Scientist: What surface of the target, a Rieske domain-containing protein from Anguilla anguilla, does this minibinder cover?

Target: MSAEDKAEAPSSASPPPSSYFIGKKDEIIEAGRVTKLVNNREVLVLHHDGVFHAMDMRCYHSGGILFYGDIEEFNGRLCIVCPWHKYKITLAEGEGLYQSVDPKEKPPKPRWRSKGVKQRIHRAIEVDDDIFVEFNDTPGPIESDVYQTESFRARARAKLEKPPVNTTKK

Starting binder: GSSAYYERLRRAFERFYERLEAARGDVARQRRIVDEFVEDTDFDEHLEDVPPAERAAVKRRIIYEQAEHQYDILFEQ

Modelled complex:
């Protein structure tokens, strides 16, 4: 870490050594969500119903911008829905949810399935009035990792990505 | 009855998966198989909670997502 090691002293608690400052708690709550490039990784931090969540900003499927995704519940699991192809990613685990029919099940009807973890979920940490992110160090690859290079970001900026209609929820 | 409907649906999905498996490596053929299945399969009893005007789109989404998630078929970049 370069010059940010001593940006501001915490009160009575300290963030974990491997975490990165994202922003002030109240500012993130007011905005609802924020994206930030920290340690060469674009992260989305969002606040929903009193809980902070952190994840890779680009959807594992095709790199859609999750900042613009709606928060919806499917099969009792809270998800962010990528605005590009409506892929459903669980906020807590980063699992890709979908429905399918298994003809061996009775009756043969659509049921919710998970393809497992596809989106890297990070740990949002509240220290006093500050929010930090501790990166998830689970060995890869996790599919969202492919969008975390400078070359991808440069290509994405050149394409002039379009915002979705539901950017913030109030 | 609903037993006959469920048996027809079961057989339809079995054939669908067999066709997709047989077409591995041929994405254009797999996409055609999916499109035909969306058009031909009676799914409506499982969409009763979906407004009628939205049922075709919801059916397509479920079938497309299933094919993408289970067979790695890509329909868009």
């Amino acid at each position: 870490m370069s010059a940010e090691d001593k940006a501001e002293a915490p009160s009575s608690a300290s963030p974990p050594p491997s975490s990165y400052f994202i922003g002030k708690k109240d500012e993130i709550i007011e905005a609802g969500r924020v994206t930030k490039l920290v340690n060469n990784r674009e992260v989305l931090v969002l606040h929903h119903d009193g809980v902070f969540h952190a994840m890779d900003m680009r959807c594992y499927h095709s790199g859609g911008i999750l900042f613009y995704g709606d928060i919806e519940e499917f099969n009792g699991r809270l998800c962010i829905v990528c605005p590009w192809h409506k892929y459903k990613i669980t906020l807590a685990e980063g699992e890709g949810l979908y429905q399918s029919v298994d003809p061996k099940e009775k009756p043969p009807k659509p049921r919710w399935r998970s393809k497992g973890v596809k989106q890297r979920i990070h740990r949002a940490i509240e220290v006093d009035d500050d929010i930090f992110v501790e990166f998830n160090d689970t060995p890869g690859p996790i599919e969202s990792d492919v969008y975390q290079t400078e070359s991808f970001r440069a290509r994405a900026r050149a394409k002039l990505e379009k915002p979705p209609v539901n950017t913030t929820k109030k | 009855g609903s037993s006959a409907y469920y048996e027809r649906l079961r057989r339809a999905f079995e054939r669908f998966y067999e066709r997709l498996e047989a077409a591995r490596g041929d994405v254009a053929r797999q996409r055609r198989i999916v499109d035909e299945f969306v058009e031909d399969t009676d799914f409506d009893e499982h969409l009763e909670d979906v407004p009628p005007a939205e049922r075709a789109a919801v059916k397509r989404r479920i079938i497309y997502e299933q094919a993408e998630h289970q067979y790695d078929i890509l329909f868009e970049q």

Colleague: It covers strands bearing the target's Y87, Y98 and K115, and a proline-rich loop from V101 to P110. The structures and the effect of every mutation are computed, not measured.

Scientist: The first candidate has Y6F and H69D. Binder Y6 rests on target P107 and P108, while H69 contacts Y87 and Y98 and hydrogen-bonds to K115. Does predicted binding improve or worsen?

Colleague: It worsens greatly, leaving no reliable pose. Phenylalanine keeps position 6 aromatic, so I suspect the loss of histidine's ring beside the target tyrosines.

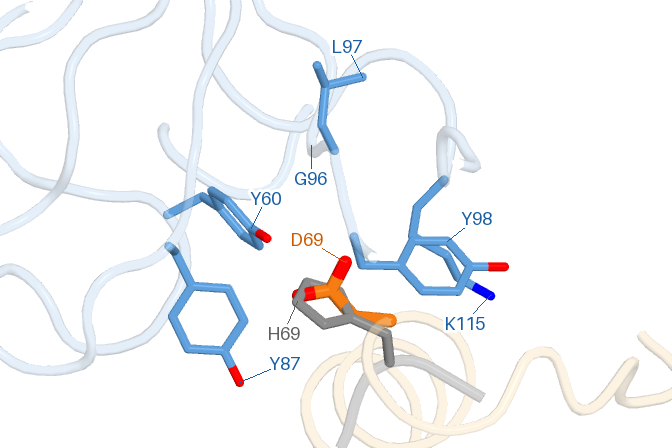
H69D near target Y87, Y98 and K115, with old side chains gray, new ones orange and target residues blue. Throughout, dashed lines are the polar contacts of just the one model drawn; a bond that most other predictions lack is treated as absent in the text.

Scientist: What affinity change is expected for E14V with Q77Y? E14 touches target P103, and Q77 grazes target S62 and H85.

Colleague: None to speak of. V14 still meets P103, and Y77 rests on H85 without apparent benefit.

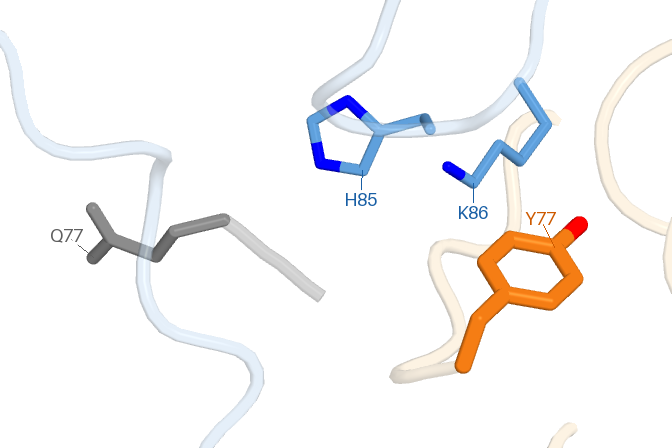
Q77Y near target H85 and K86.

Scientist: Binder E65 forms a salt bridge with target K88, and Q66 lies against S100, hydrogen-bonding to V101's backbone. Is modelled binding better or worse with E65A and Q66E?

Colleague: Far worse, with no dependable pose. Alanine cannot form the salt bridge, and glutamate lacks glutamine's hydrogen-bond donor; either could matter.

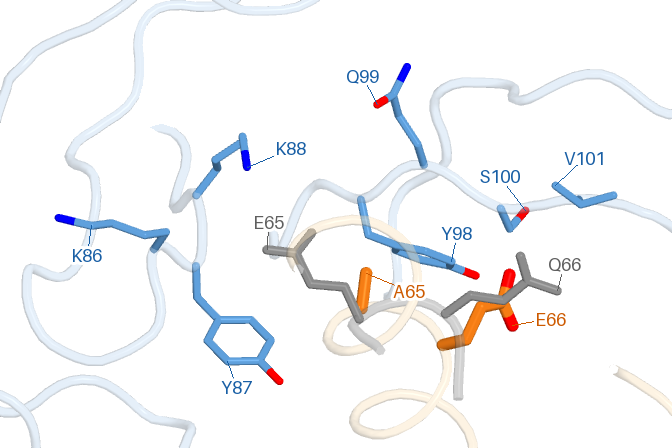
E65A and Q66E near target K88, S100 and V101.

Scientist: Do R10L and H46V help or hurt predicted binding? R10 touches target P103 and P108, and H46 touches K109 and P110.

Colleague: They help, and this becomes the working design. The binder shifts, placing L10 against target P103 and K104, and V46 against V101, P108 and P110. Binder D49 gains a salt bridge to K109, while Y17 loses its hydrogen bond to V101. Nonpolar side chains plausibly suit this proline-rich loop, though the mutations share the credit.

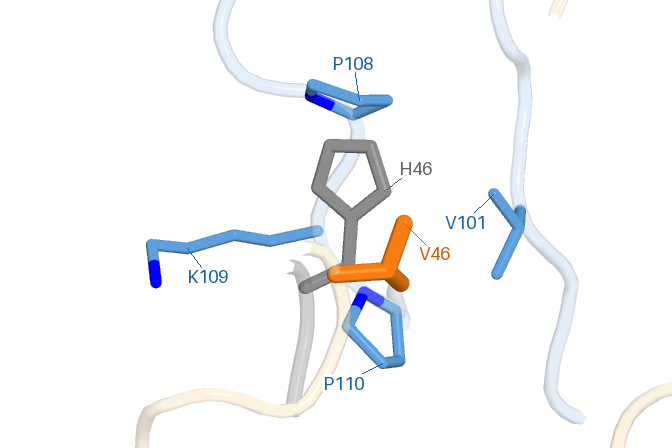
H46V near target V101, P108 and P110.

Scientist: What is the expected affinity change for Y17M with E65Y? Y17 now only brushes target V101, and E65 pairs with K88.

Colleague: A decrease. M17 makes no lasting contact, while Y65 meets target Y87 and Y98 and hydrogen-bonds to H85's backbone. Those contacts may not repay replacing a charged side chain with a bulky ring.

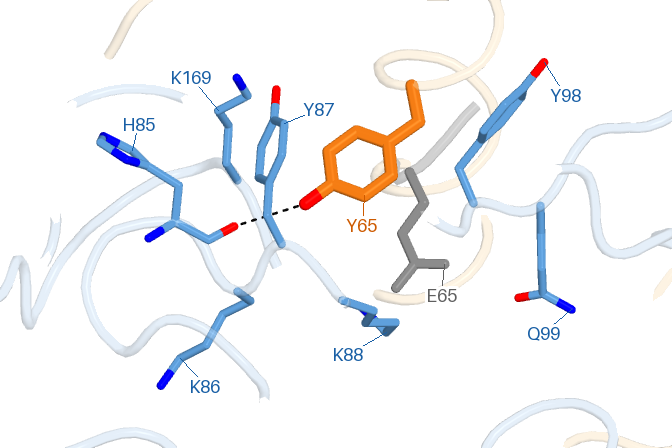
E65Y near target H85, Y87, K88 and Y98.

Scientist: Binder V46 sits against target V101, P108 and P110, and Q66 bonds to V101's backbone. Do V46A and Q66Y leave predicted binding better or worse?

Colleague: Much worse, with no credible pose. Alanine offers less nonpolar surface, and tyrosine may not fit where the amide sat.

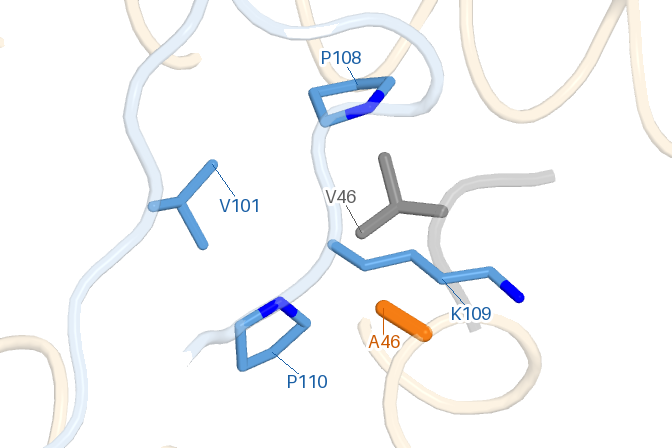
V46A near target V101, P108 and P110.

Scientist: Do F13L and E76G improve or worsen modelled binding? F13 covers target V101 and P103, and E76 skims H85.

Colleague: They worsen it. The pose shifts, L13 reaches only P103, G76 has no stable contact, and binder V46 loses V101. The larger ring probably covers that hydrophobic patch better.

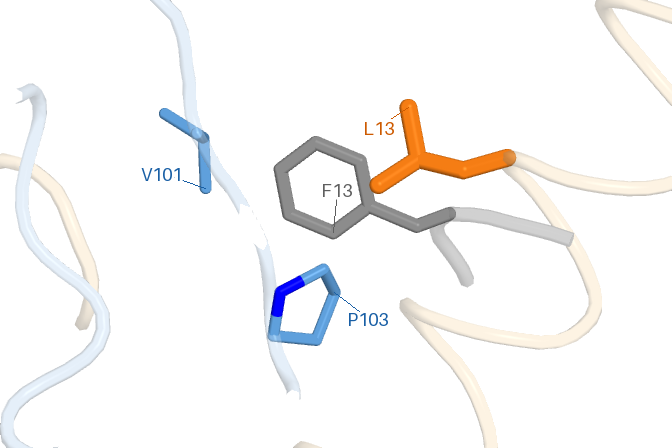
F13L near target V101 and P103.

Scientist: Neither D40 nor Q70 consistently touches the target in the working design. What affinity change is expected from D40R and Q70E?

Colleague: An increase, so both are carried forward. E70 lies against target Y98 and hydrogen-bonds to it and S100, while binder H69 regains contact with Y87. R40 has no steady partner, so the likelier cause is a carboxylate accepting bonds from hydroxyls.

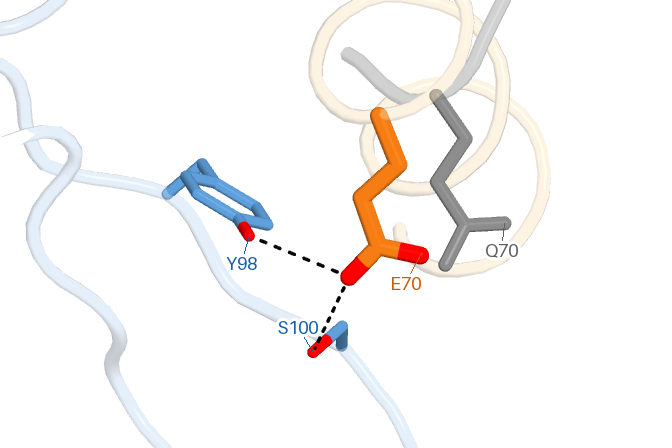
Q70E near target Y98 and S100.

Scientist: Is predicted binding better or worse with Y17D and I33V? Y17 grazes target V101, and I33 has no regular contact.

Colleague: About equal. Neither replacement engages the target, suggesting that Y17's ring is dispensable here.

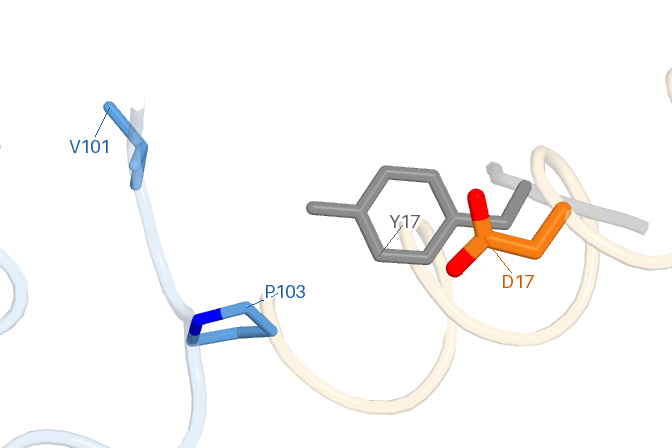
Y17D near target V101 and P103.

Scientist: Binder L10 touches target P103 and K104, and Q66 contacts S100 and bonds to V101's backbone. Do L10V and Q66N improve or worsen computed binding?

Colleague: They worsen it. V10 keeps both partners, but N66 bonds to Q99's backbone instead, and binder E70 loses Y98. The shorter amide may be unable to reach V101.

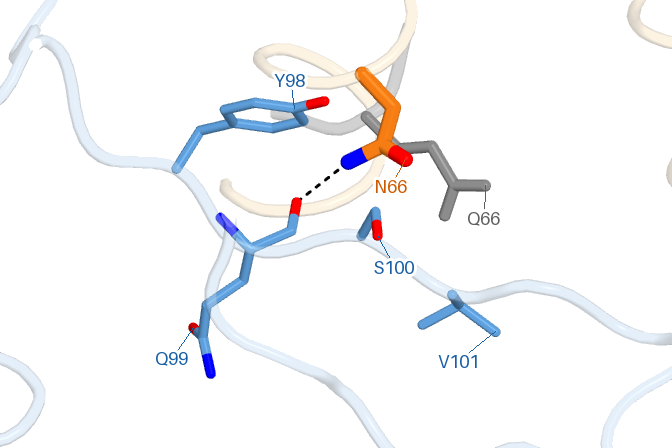
Q66N near target Q99, S100 and V101.

Scientist: What affinity change is expected for V46Y with Q66M? V46 nestles among target V101, P108 and P110, and Q66 bonds to V101.

Colleague: A large decrease, and no trustworthy pose. Tyrosine may crowd the loop, and methionine cannot replace the amide's hydrogen bond.

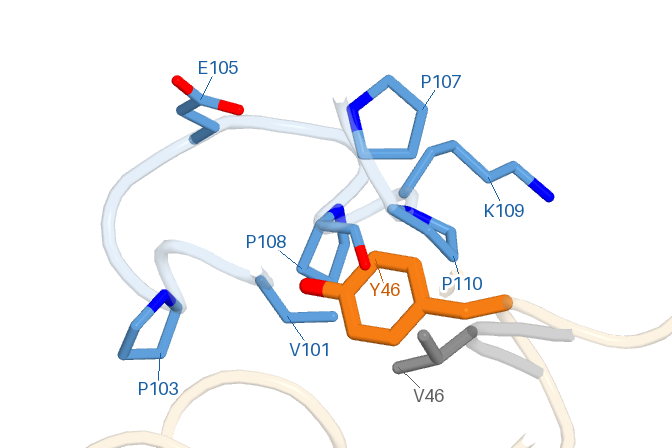
V46Y near target V101, P108 and P110, overlaid on the earlier pose.

Scientist: Binder E65 pairs with target K88 and bonds to Q99's backbone, while H69 contacts Y87, Y98 and K115. Is modelled binding better or worse with E65D and H69R?

Colleague: Worse. D65 touches Y98 but loses both bonds, R69 loses Y87, and binder E70 loses its bond to Y98. Aspartate may be too short, and arginine may be unwelcome beside the positive K115.

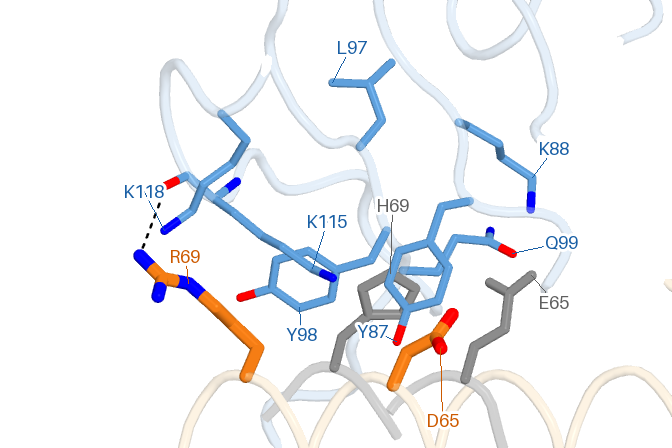
E65D and H69R near target K88, Y98 and K115.

Scientist: Do F43E and E65L help or hurt predicted binding? F43 brushes target V101, and E65 bonds to K88 and Q99.

Colleague: They hurt it badly; no convincing pose emerges. Leucine cannot make those polar bonds, and glutamate may put a charge beside nonpolar V101.

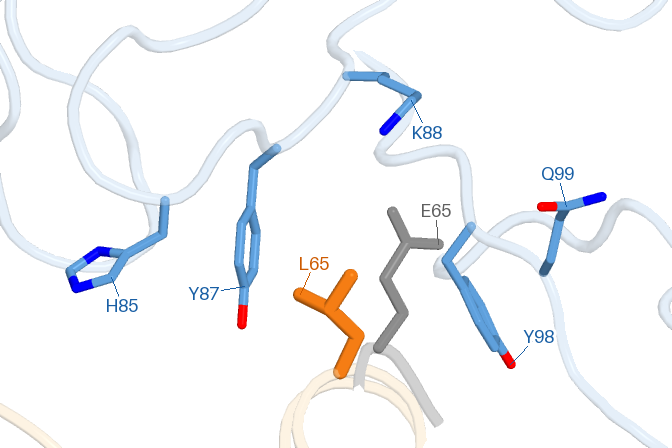
E65L near target K88 and Q99.

Scientist: What is the expected affinity change for L10Y with L47Y? L10 meets target P103 and K104, and L47 meets P110.

Colleague: A decrease. Both tyrosines keep those partners, and binder L74 loses target H85. The contacts don't clearly explain the drop.

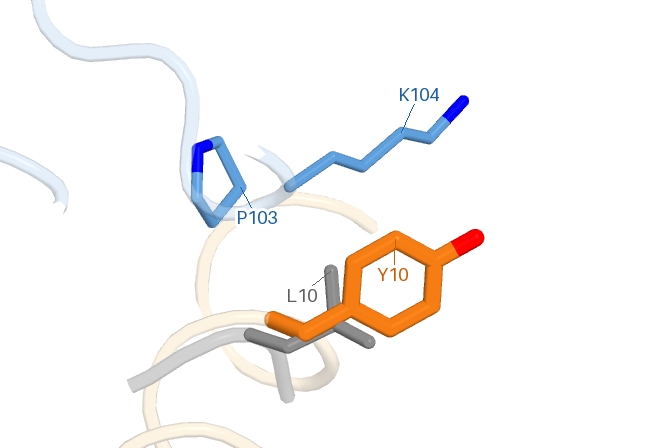
L10Y near target P103 and K104.

Scientist: Do E65N and E68K leave predicted binding better or worse? E65 bonds to target K88 and Q99, and E68 skims Y87.

Colleague: Neither; it looks about equal. N65 loses the salt bridge but keeps the Q99 backbone bond, and K68 touches Y87 and bonds to H85's backbone. So the K88 bridge seems dispensable, unless K68 compensates.

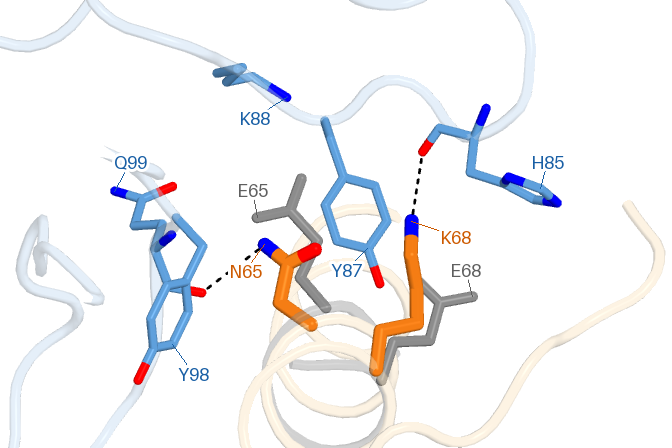
E65N and E68K near target H85, Y87 and Q99.

Scientist: Binder F13 covers target V101 and P103, and H69 contacts Y87, Y98 and K115. Do F13Y and H69F improve or worsen modelled binding?

Colleague: They look neutral. Y13 keeps both partners and F69 keeps Y98 and K115, though binder E70 loses Y98. Retaining a ring may be what counts at both positions.

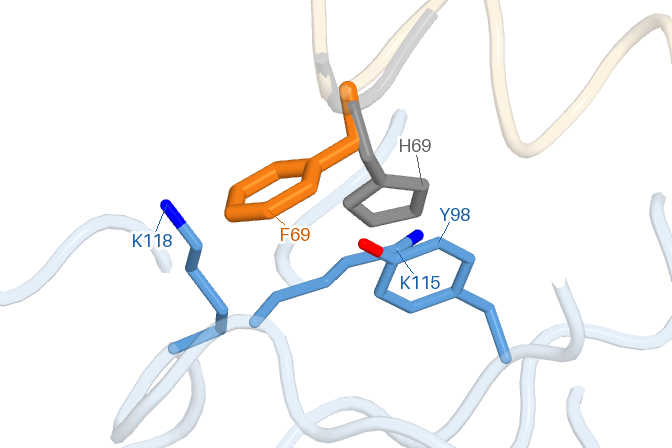
H69F near target Y98 and K115.

Scientist: What affinity change is expected for K59L with L74N? K59 has no persistent target contact, and L74 rests on target H85.

Colleague: An increase, and both are kept. Neither new residue holds a target contact, but binder Y6 gains K106, and E65 leaves K88 for Y87 and K115. Any benefit seems indirect, and the contacts don't establish its cause.

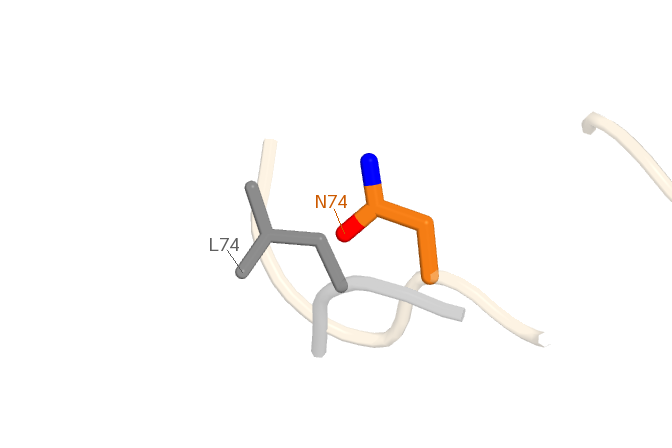
L74N, with no target residue close enough to draw.

Scientist: Which design comes out best overall?

Colleague: That last one, combining R10L, D40R, H46V, K59L, Q70E and L74N. It has a confident modelled interface and is predicted to bind far better than the start.

Final binder: GSSAYYERLLRAFERFYERLEAARGDVARQRRIVDEFVERTDFDEVLEDVPPAERAAVLRRIIYEQAEHEYDINFEQ

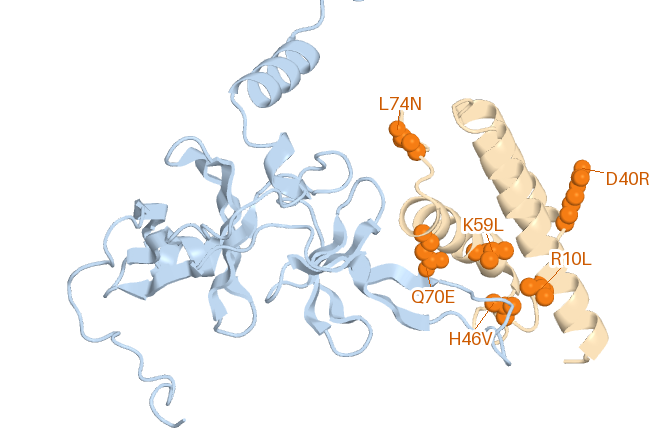
The final complex, with the target pale blue, the binder pale orange and side chains that differ from the start as orange spheres.

Scientist: So what does this target want from a binder?

Colleague: Against its V101 to P110 loop, the predictions favor hydrophobic side chains on the binder: leucine at 10 and 47, an aromatic at 13 and valine at 46. Along the target's strands they favor mostly polar ones: glutamine at 66 to reach V101's backbone, glutamate at 70 for Y98's hydroxyl, glutamate or perhaps asparagine at 65, and a ring at 69 against Y98 and K115.

They disfavor replacing binder Q66, putting aspartate or arginine at 69, making 65 nonpolar, or using alanine or tyrosine at 46. The mutations come in pairs, though, so each preference is an inference, and the evidence against those replacements at 46 is inseparable from changes at 66.